Target, the flagellar basal-body rod protein FlgC from Chlamydiia: MINDIFRSSRVAASGLKAGRTWMNTISNNLANMNSVDTGKKAKDGNYVPYAREVPVFAKVLSEEFRRSKVNGNVVNGVEVKRVAHLDDNVRKVYDPSHPAARRAGTQDAGYVYYPNVSVAQEMSDMRMAAAFYEANLSVIAISKQMTEQALSISRRA

Starting design, a 63-residue minibinder: MHIPTEEEIAAMTPQELIANLRAVIDELESTYIGGGMSPEKREYIRQLREALDDLQDELEASL

This is the structural model for those sequences.
């Protein structure tokens, strides 16, 4: 009973951090959807566009199980292990007069490489990430209010 | 589905939060079932529903 409330809060706390990171990656993708020049150059001298960020989720194991390595993986939350950068699936637009147009004699000469960021997809992901973040906030808020109610009843007894 | 802000969450009763949270979890699960969601995210959503069910049982027991 009380252990269930504490477990719920711990699980939700890990989800808050993961949800925030997830929302940050989406914000970065939207902010950079037209960033064709990251300030880096490829080996062939062409511009390197922004690489879409994607969070890689992983389980958070209990300290007891992690320490012992005896039992199977009991899932006790979630984290973003790393943020992956997807740099091999660009949107190609023919625009040879553009300053970032690919150089003559290289692959796709005359094309500008744009990040493969879909506004519709990122906005859909943002709604999901916000809902995810908020679900965790709600679990923590419920747990807090139930604890406060229990303390109020105890004081009146 | 209504996704309350942090400020709204702070003002809601446990009953209001549980009702809204269940709707949010239902939408998250339906979206993930229809799309290429990672197993880790799917498992975590299941854990959130389990946590919600535990909290609802606790609230009902306190009545």
């Amino acid at each position: 009973m009380i252990n269930d409330i504490f477990r719920s809060s711990r699980v939700a706390a890990s989800g808050l951090k993961a949800g925030r990171t997830w929302m940050n990656t989406i914000s970065n993708n939207l902010a950079n959807m037209n960033s064709v020049d990251t300030g880096k150059k490829a080996k062939d001298g062409n511009y390197v566009p922004y690489a879409r960020e994607v969070p890689v989720f992983a389980k958070v194991l209990s300290e007891e199980f992690r320490r012992s390595k005896v039992n199977g993986n009991v899932v006790n939350g979630v984290e973003v292990k790393r943020v992956a950068h997807l740099d091999d699936n660009v949107r190609k637009v023919y625009d040879p007069s553009h300053p970032a147009a690919r150089r003559a004699g290289t692959q796709d000469a005359g094309y500008v490489y744009y990040p493969n960021v879909s506004v519709a997809q990122e906005m859909s992901d943002m709604r999901m990430a916000a809902a995810f973040y908020e679900a965790n906030l709600s679990v923590i808020a419920i747990s807090k209010q139930m604890t406060e109610q229990a303390l109020s009843i105890s004081r009146r007894a | 589905m209504h996704i309350p802000t942090e400020e709204e969450i702070a003002a809601m009763t446990p009953q209001e939060l549980i009702a809204n949270l269940r709707a949010v979890i239902d939408e998250l699960e339906s979206t993930y079932i229809g799309g290429g969601m990672s197993p880790e995210k799917r498992e975590y959503i299941r854990q959130l529903r389990e946590a919600l069910d535990d909290l609802q049982d606790e609230l009902e027991a306190s009545l």

The binder's three helices lie against a largely helical site. The target offers a mostly nonpolar stretch running from Met128 through Ala131, Phe132 and Ala135 to Ile142 and Met146, bordered by polar residues such as Arg127, Glu134 and Gln145. Its Trp22 and Phe57 form an aromatic patch beside binder helix 3. Every structure and binding outcome here comes from computational prediction, with nothing measured.

Each variant makes replacements in the working design, meaning the best binder so far, and is compared with it.

## Variant 1: L21I+D54Q

Problem: Should L21I+D54Q be considered a gain-of-binding variant?

Solution: No, it is predicted to lose binding. Binder Leu21, in helix 2, rests against target Ala135 and Ser138, while binder Asp54 has no steady partner. Isoleucine branches closer to the backbone and may fit less well, but the variant cannot be placed reliably, so the cause is uncertain. The starting design stays.

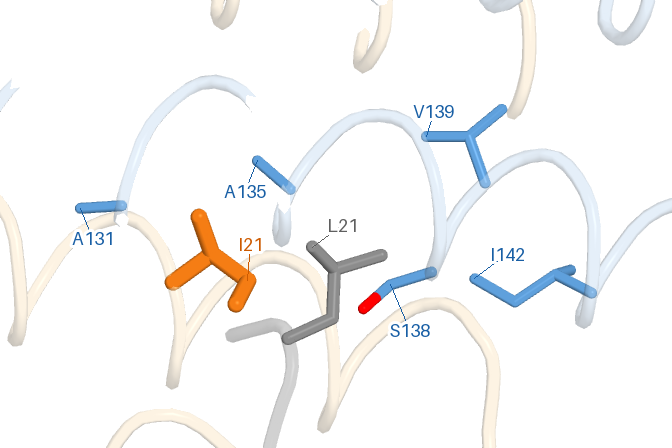
L21I, with the old side chain in gray, the new one in orange, and target residues including Ala135, Ser138 and Val139 in blue. Only one of the repeated predictions is pictured each time, with dashes for its possible hydrogen bonds; the description keeps to bonds found in a majority of the models.

## Variant 2: E40K+E50M

Problem: Is E40K+E50M beneficial, detrimental or neutral?

Solution: Detrimental, by prediction, and it is dropped. In binder helix 3, Glu40 lies against target Phe57 and Ala58, and Glu50 makes no lasting contact. Reversing a charge near target Lys59 could cause repulsion, though there is no dependable model of the complex to show it.

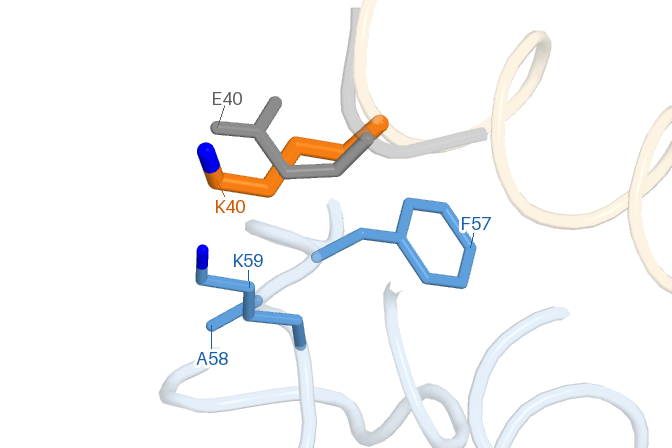
E40K beside target Phe57, Ala58 and Lys59.

## Variant 3: Y32W+E40Q+E58F

Problem: Does Y32W+E40Q+E58F enhance binding to the target?

Solution: No, it reduces predicted binding and is set aside. Binder Tyr32 originally meets target Met128, binder Glu40 meets target Phe57 and Ala58, and binder Glu58 meets target Met1. The replacements add aromatic bulk and remove negative charge, but the modelled arrangement is too uncertain to say which matters.

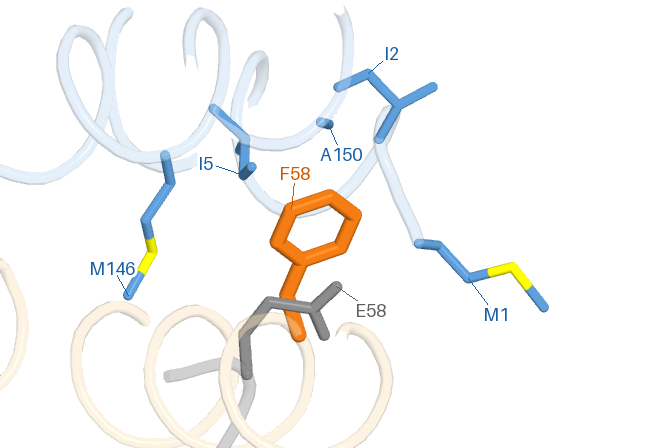
E58F with target residues including Met1, Ile5 and Met146.

## Variant 4: L59H

Problem: Does L59H count as a gain-of-binding variant?

Solution: No, predicted binding is about the same, so the working design stays. Binder Leu59, late in helix 3, only grazes target Met146 and probably has little to lose. Where the histidine would sit is unresolved.

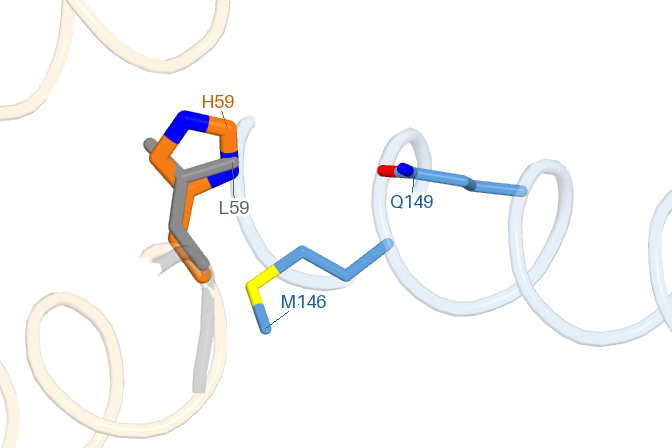
L59H near target Met146 and Gln149.

## Variant 5: I9L+E43R+L59H

Problem: Which label fits I9L+E43R+L59H: beneficial, detrimental or neutral?

Solution: Beneficial, with a large predicted gain, and it becomes the working design. In binder helix 1, Ile9 touches target Glu134 and Leu137, whereas Leu9 touches target Leu137 and Ala141, a more uniformly nonpolar setting. Binder Arg43 reaches target Lys59, where glutamate had no steady contact. Both are positive, so this is presumably contact between their hydrocarbon stems. Binder His59 settles against target Met146.

Elsewhere, binder Asn20 gains a hydrogen bond to target Ser138, and binder Leu21 reaches target Val139. L59H was neutral alone, which points toward the other replacements or the combination, without isolating any one.

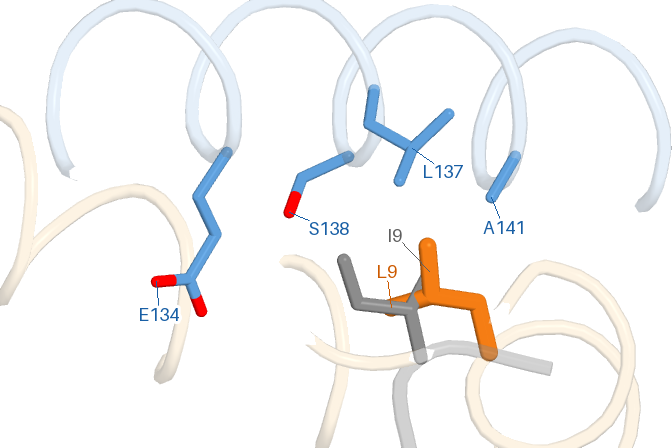
I9L among target Glu134, Leu137, Ser138 and Ala141.

## Variant 6: K41L

Problem: Does K41L strengthen binding to the target?

Solution: Yes, it enhances predicted binding and is carried forward. Binder Lys41, in helix 3, lies against target Trp22 and Phe57. Leucine keeps both and adds target Phe132. The likely advantage is that it fills this aromatic patch without bringing a charge that needs water. Contacts also shift farther away, with binder Leu21 gaining target Phe6 and binder His59 leaving target Met146.

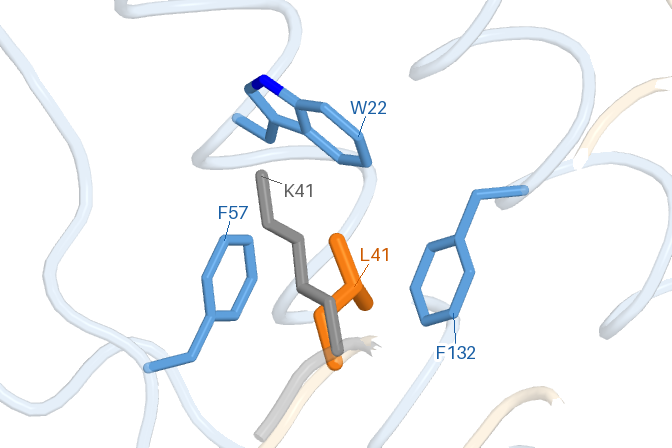
K41L with target Trp22, Phe57 and Phe132.

## Variant 7: I18L+L41A

Problem: Should I18L+L41A be considered a gain-of-binding variant?

Solution: No, it loses binding in the prediction and is dropped. Binder Leu18 sits more fully against target Ile142 than isoleucine did. Binder Ala41, however, keeps only target Phe57, giving up Trp22 and Phe132. A methyl group probably underfills the patch, even though binder Met37 now meets target Trp22. Neither replacement is tested alone.

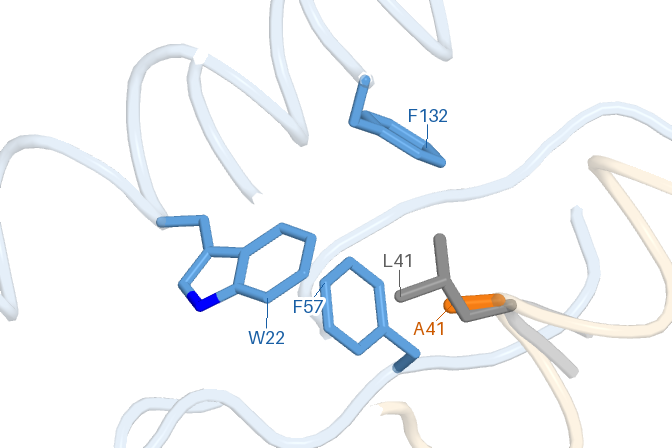
L41A facing target Trp22, Phe57 and Phe132.

## Variant 8: N20Y

Problem: Is N20Y beneficial, detrimental or neutral?

Solution: Detrimental to predicted binding, so asparagine stays. From binder helix 2, Asn20 hydrogen-bonds to target Glu134 and Ser138, while tyrosine merely brushes them. The short amide seems to hold its polar atoms at a distance that the long ring cannot match.

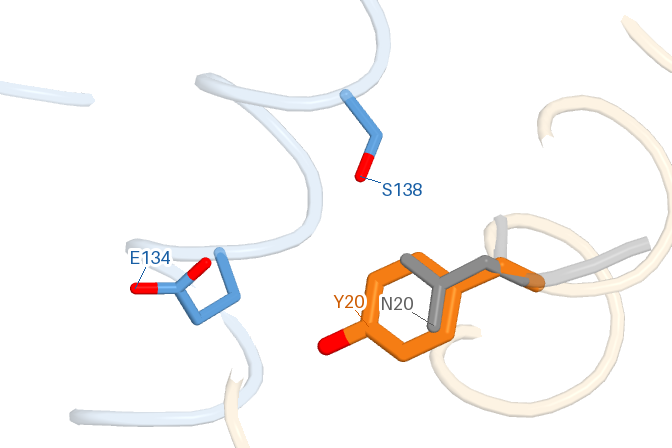
N20Y beside target Glu134 and Ser138.

## Variant 9: L17Q+L41A+H59A

Problem: Does L17Q+L41A+H59A enhance binding?

Solution: No, computed binding is essentially unaltered, and the working design stands. Binder Gln17 keeps leucine's contacts with target Ala141 and Ile142 but loses Gln145. Binder position 59 has no steady partner either way.

Binder Ala41 again gives up target Trp22 and Phe132, so that loss does not always lower the overall result. New contacts, including binder Leu48 with target Val139, may compensate, but the contacts do not settle why this combination breaks even.

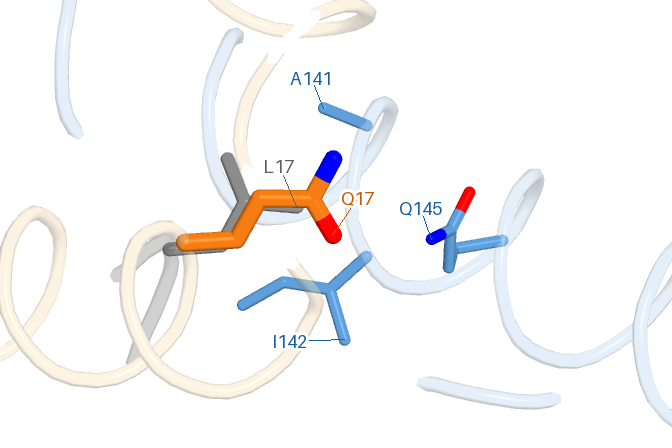
L17Q near target Ala141, Ile142 and Gln145.

## Variant 10: L52Q+L55E

Problem: Is L52Q+L55E a gain-of-binding variant?

Solution: No, predicted binding falls sharply, and both leucines stay. Binder Leu52 and Leu55, about a turn apart on helix 3, both lean on target Phe6. An amide and a carboxylate are probably poor partners for that ring because they are costly to remove from water. No trustworthy placement emerges for the variant.

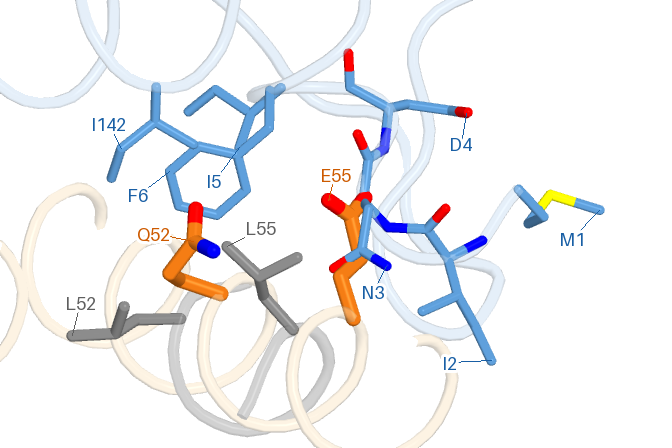
L52Q+L55E laid onto the working design's pose, with target residues including Asp4, Ile5 and Phe6.

## Variant 11: L28R+L55N+E58D

Problem: Which label fits L28R+L55N+E58D: beneficial, detrimental or neutral?

Solution: Strongly detrimental in the prediction, and it is discarded. Binder Leu28 nestles among target Met128, Ala131 and Phe132, binder Leu55 meets target Phe6, and binder Glu58 only skims target Ile2. Putting charged or polar groups into both nonpolar patches is the plausible cost, although the new contacts cannot be modelled reliably.

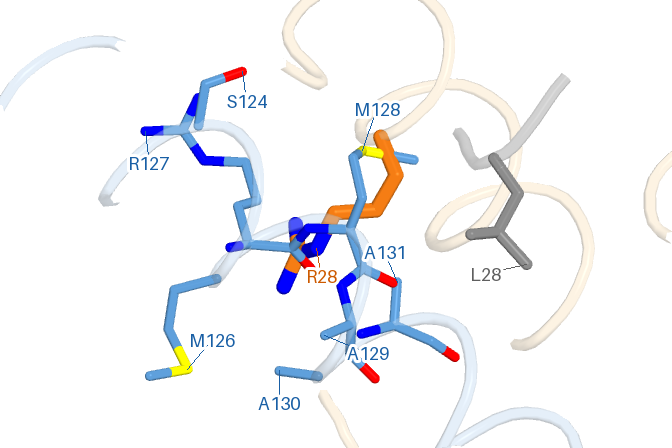
L28R laid onto the working design's pose, near target Arg127, Met128 and Ala131.

## Variant 12: E16Q+L55A

Problem: Does E16Q+L55A improve binding to the target?

Solution: No, it greatly reduces predicted binding and is not kept. Binder position 16 has no steady target contact before or after, so suspicion falls on L55A. Binder Ala55 still touches target Phe6, but binder Leu52 no longer does. Leucine's bulk at position 55 may support the whole cluster, so being nonpolar may not be enough.

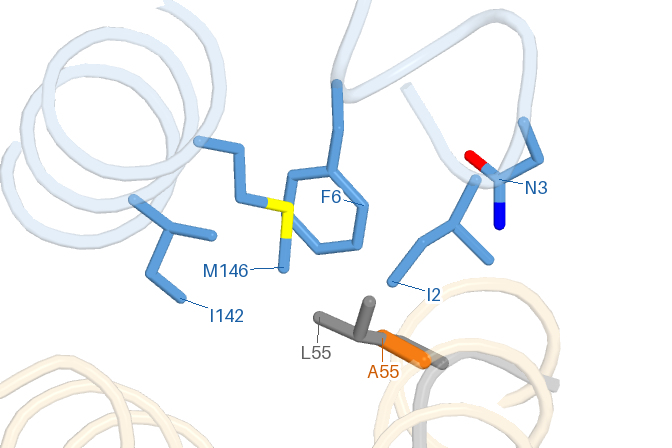
L55A with target residues including Phe6, Ile142 and Met146.

## Variant 13: I3L+L28F+Y44H

Problem: Should I3L+L28F+Y44H be considered a gain-of-binding variant?

Solution: No, it is expected to lose binding and is dropped. Binder Tyr44 hydrogen-bonds to target Asn136 and the backbone of target Val11. The shorter histidine keeps the Asn136 bond but loses the backbone bond and contact with target Gly77. Meanwhile, binder Leu3 lacks isoleucine's contact with target Tyr133, and binder Phe28 trades target Ala131 for Trp22. Losing tyrosine's reach is a reasonable explanation, but any of these changes could contribute.

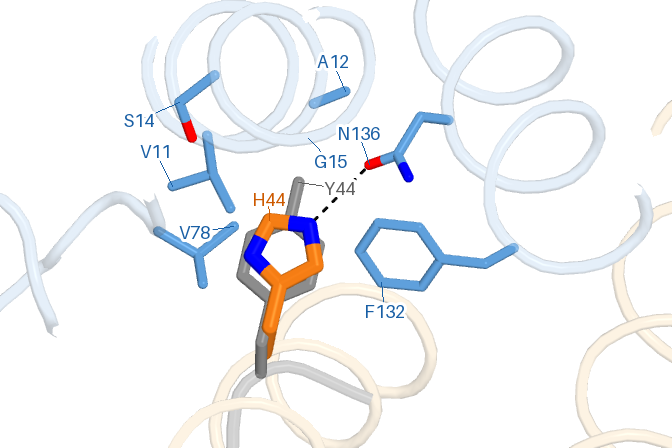
Y44H among target residues including Val11, Val78, Phe132 and Asn136.

## Variant 14: L21I+L41A+D54Q

Problem: Is L21I+L41A+D54Q beneficial, detrimental or neutral?

Solution: Detrimental as modelled, leaving the working design in place. Binder Ile21 retains target Ser138 and Val139 but loses Phe6 and Ala135, consistent with the shape problem suggested for variant 1. Binder Ala41 again reaches only target Phe57, and binder Gln54 lacks aspartate's hydrogen bond to target Asn71. Every replacement gives something up, so the cost may be shared.

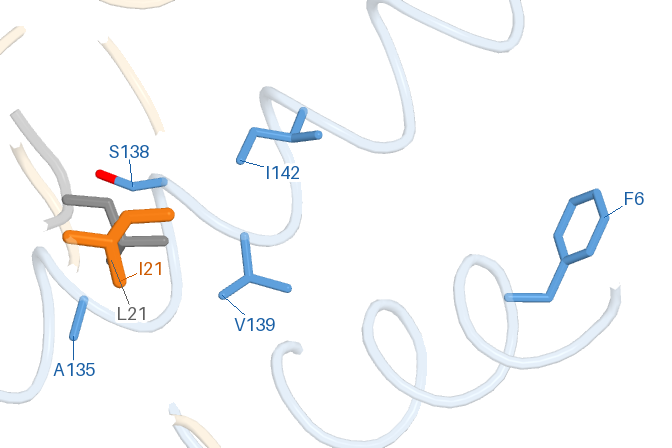
L21I with target Phe6, Ala135, Ser138, Val139 and Ile142.

## Variant 15: V24L+H59L

Problem: Does V24L+H59L enhance binding to the target?

Solution: Yes, it enhances predicted binding and becomes the working design. Binder Leu24, in helix 2, meets target Ala131, Glu134 and Ala135, just as valine did. Binder position 59 has no steady contact either way, so the contacts do not explain the gain. Leucine may fill the space above the small target alanines more fully, and it generally favors helices more than valine or histidine does.

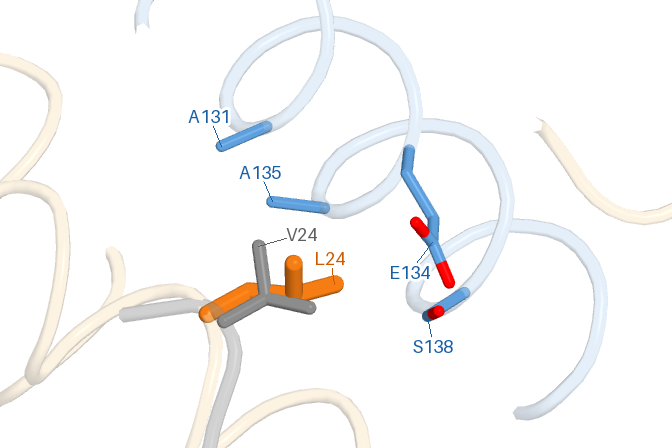
V24L beside target Ala131, Glu134, Ala135 and Ser138.

## Variant 16: M1H

Problem: Does M1H count as a gain-of-binding variant?

Solution: No, the predicted effect is neutral, and methionine stays. Binder Met1 lies against target Met126 and Ala130, while histidine makes only glancing contact with target Arg127. Chain ends are often mobile, which may be why these contacts seem to matter little.

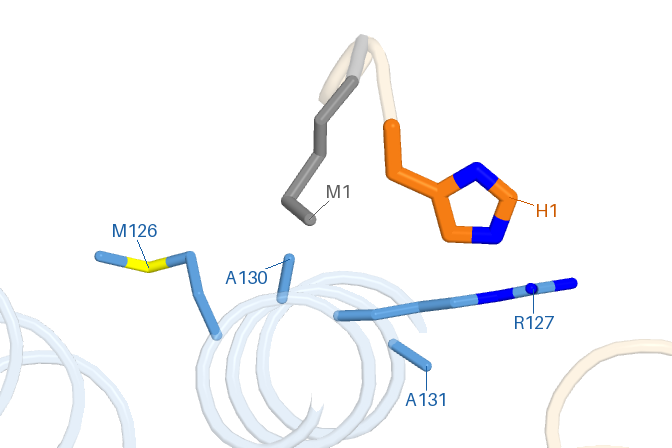
M1H near target Met126, Arg127, Ala130 and Ala131.

## Variant 17: L28K+G36K

Problem: Which label fits L28K+G36K: beneficial, detrimental or neutral?

Solution: Detrimental, with a large predicted loss, and it is discarded. Binder Lys28 keeps target Ala131 and Phe132 but loses Met128, which binder Tyr32 now touches. As in variant 11, a positive charge probably suits this nonpolar patch poorly. Binder position 36 has no steady target contact, though replacing its glycine could also strain the loop.

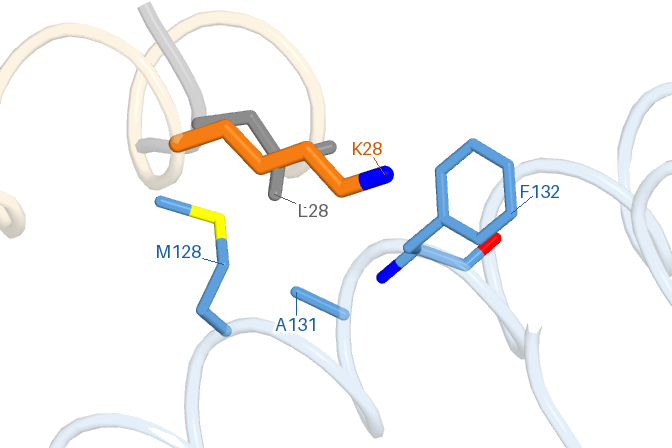
L28K among target Met128, Ala131 and Phe132.

## The final design

The overall best is variant 15, which carries I9L+V24L+K41L+E43R, with position 59 back to its original leucine. Its predicted binding is far better than that of the starting design, and its interface is modelled with confidence.

Final sequence: MHIPTEEELAAMTPQELIANLRALIDELESTYIGGGMSPELRRYIRQLREALDDLQDELEASL

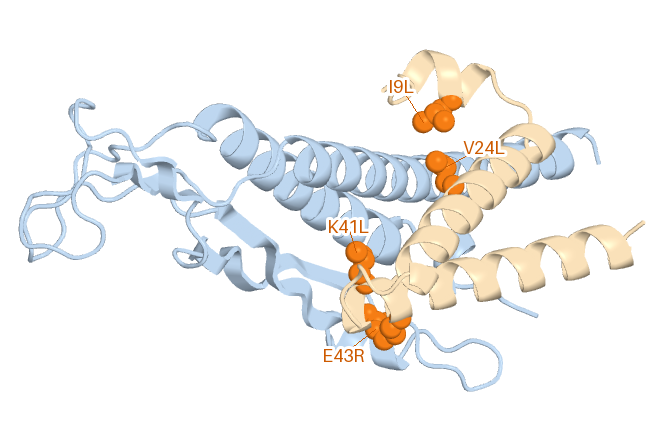
The final complex, with the target in pale blue, the binder in pale orange, and side chains that differ from the start as orange spheres.

## What this target wants

The predictions favor leucines along the binder's contact face. The clearest case is position 41, where leucine alone improves on lysine against target Trp22, Phe57 and Phe132. Combined replacements also support leucine at binder positions 21, 24 and 28, along the target helix from Met128 to Val139, at 52 and 55 against target Phe6, and at 9 against target Leu137 and Ala141.

Polar groups are favored where their length suits a partner: binder Asn20 for target Glu134 and Ser138, and probably binder Tyr44 for target Asn136 and the Val11 backbone. Binder Arg43 belongs to a favored combination, though its own contribution is unknown. Binder positions 1 and 59 appear more tolerant.

The predictions argue against a bulky ring at binder position 20 and, less directly, against isoleucine at 21. Above all, they disfavor variants that put a positive charge at 28 or make Leu55 small or polar.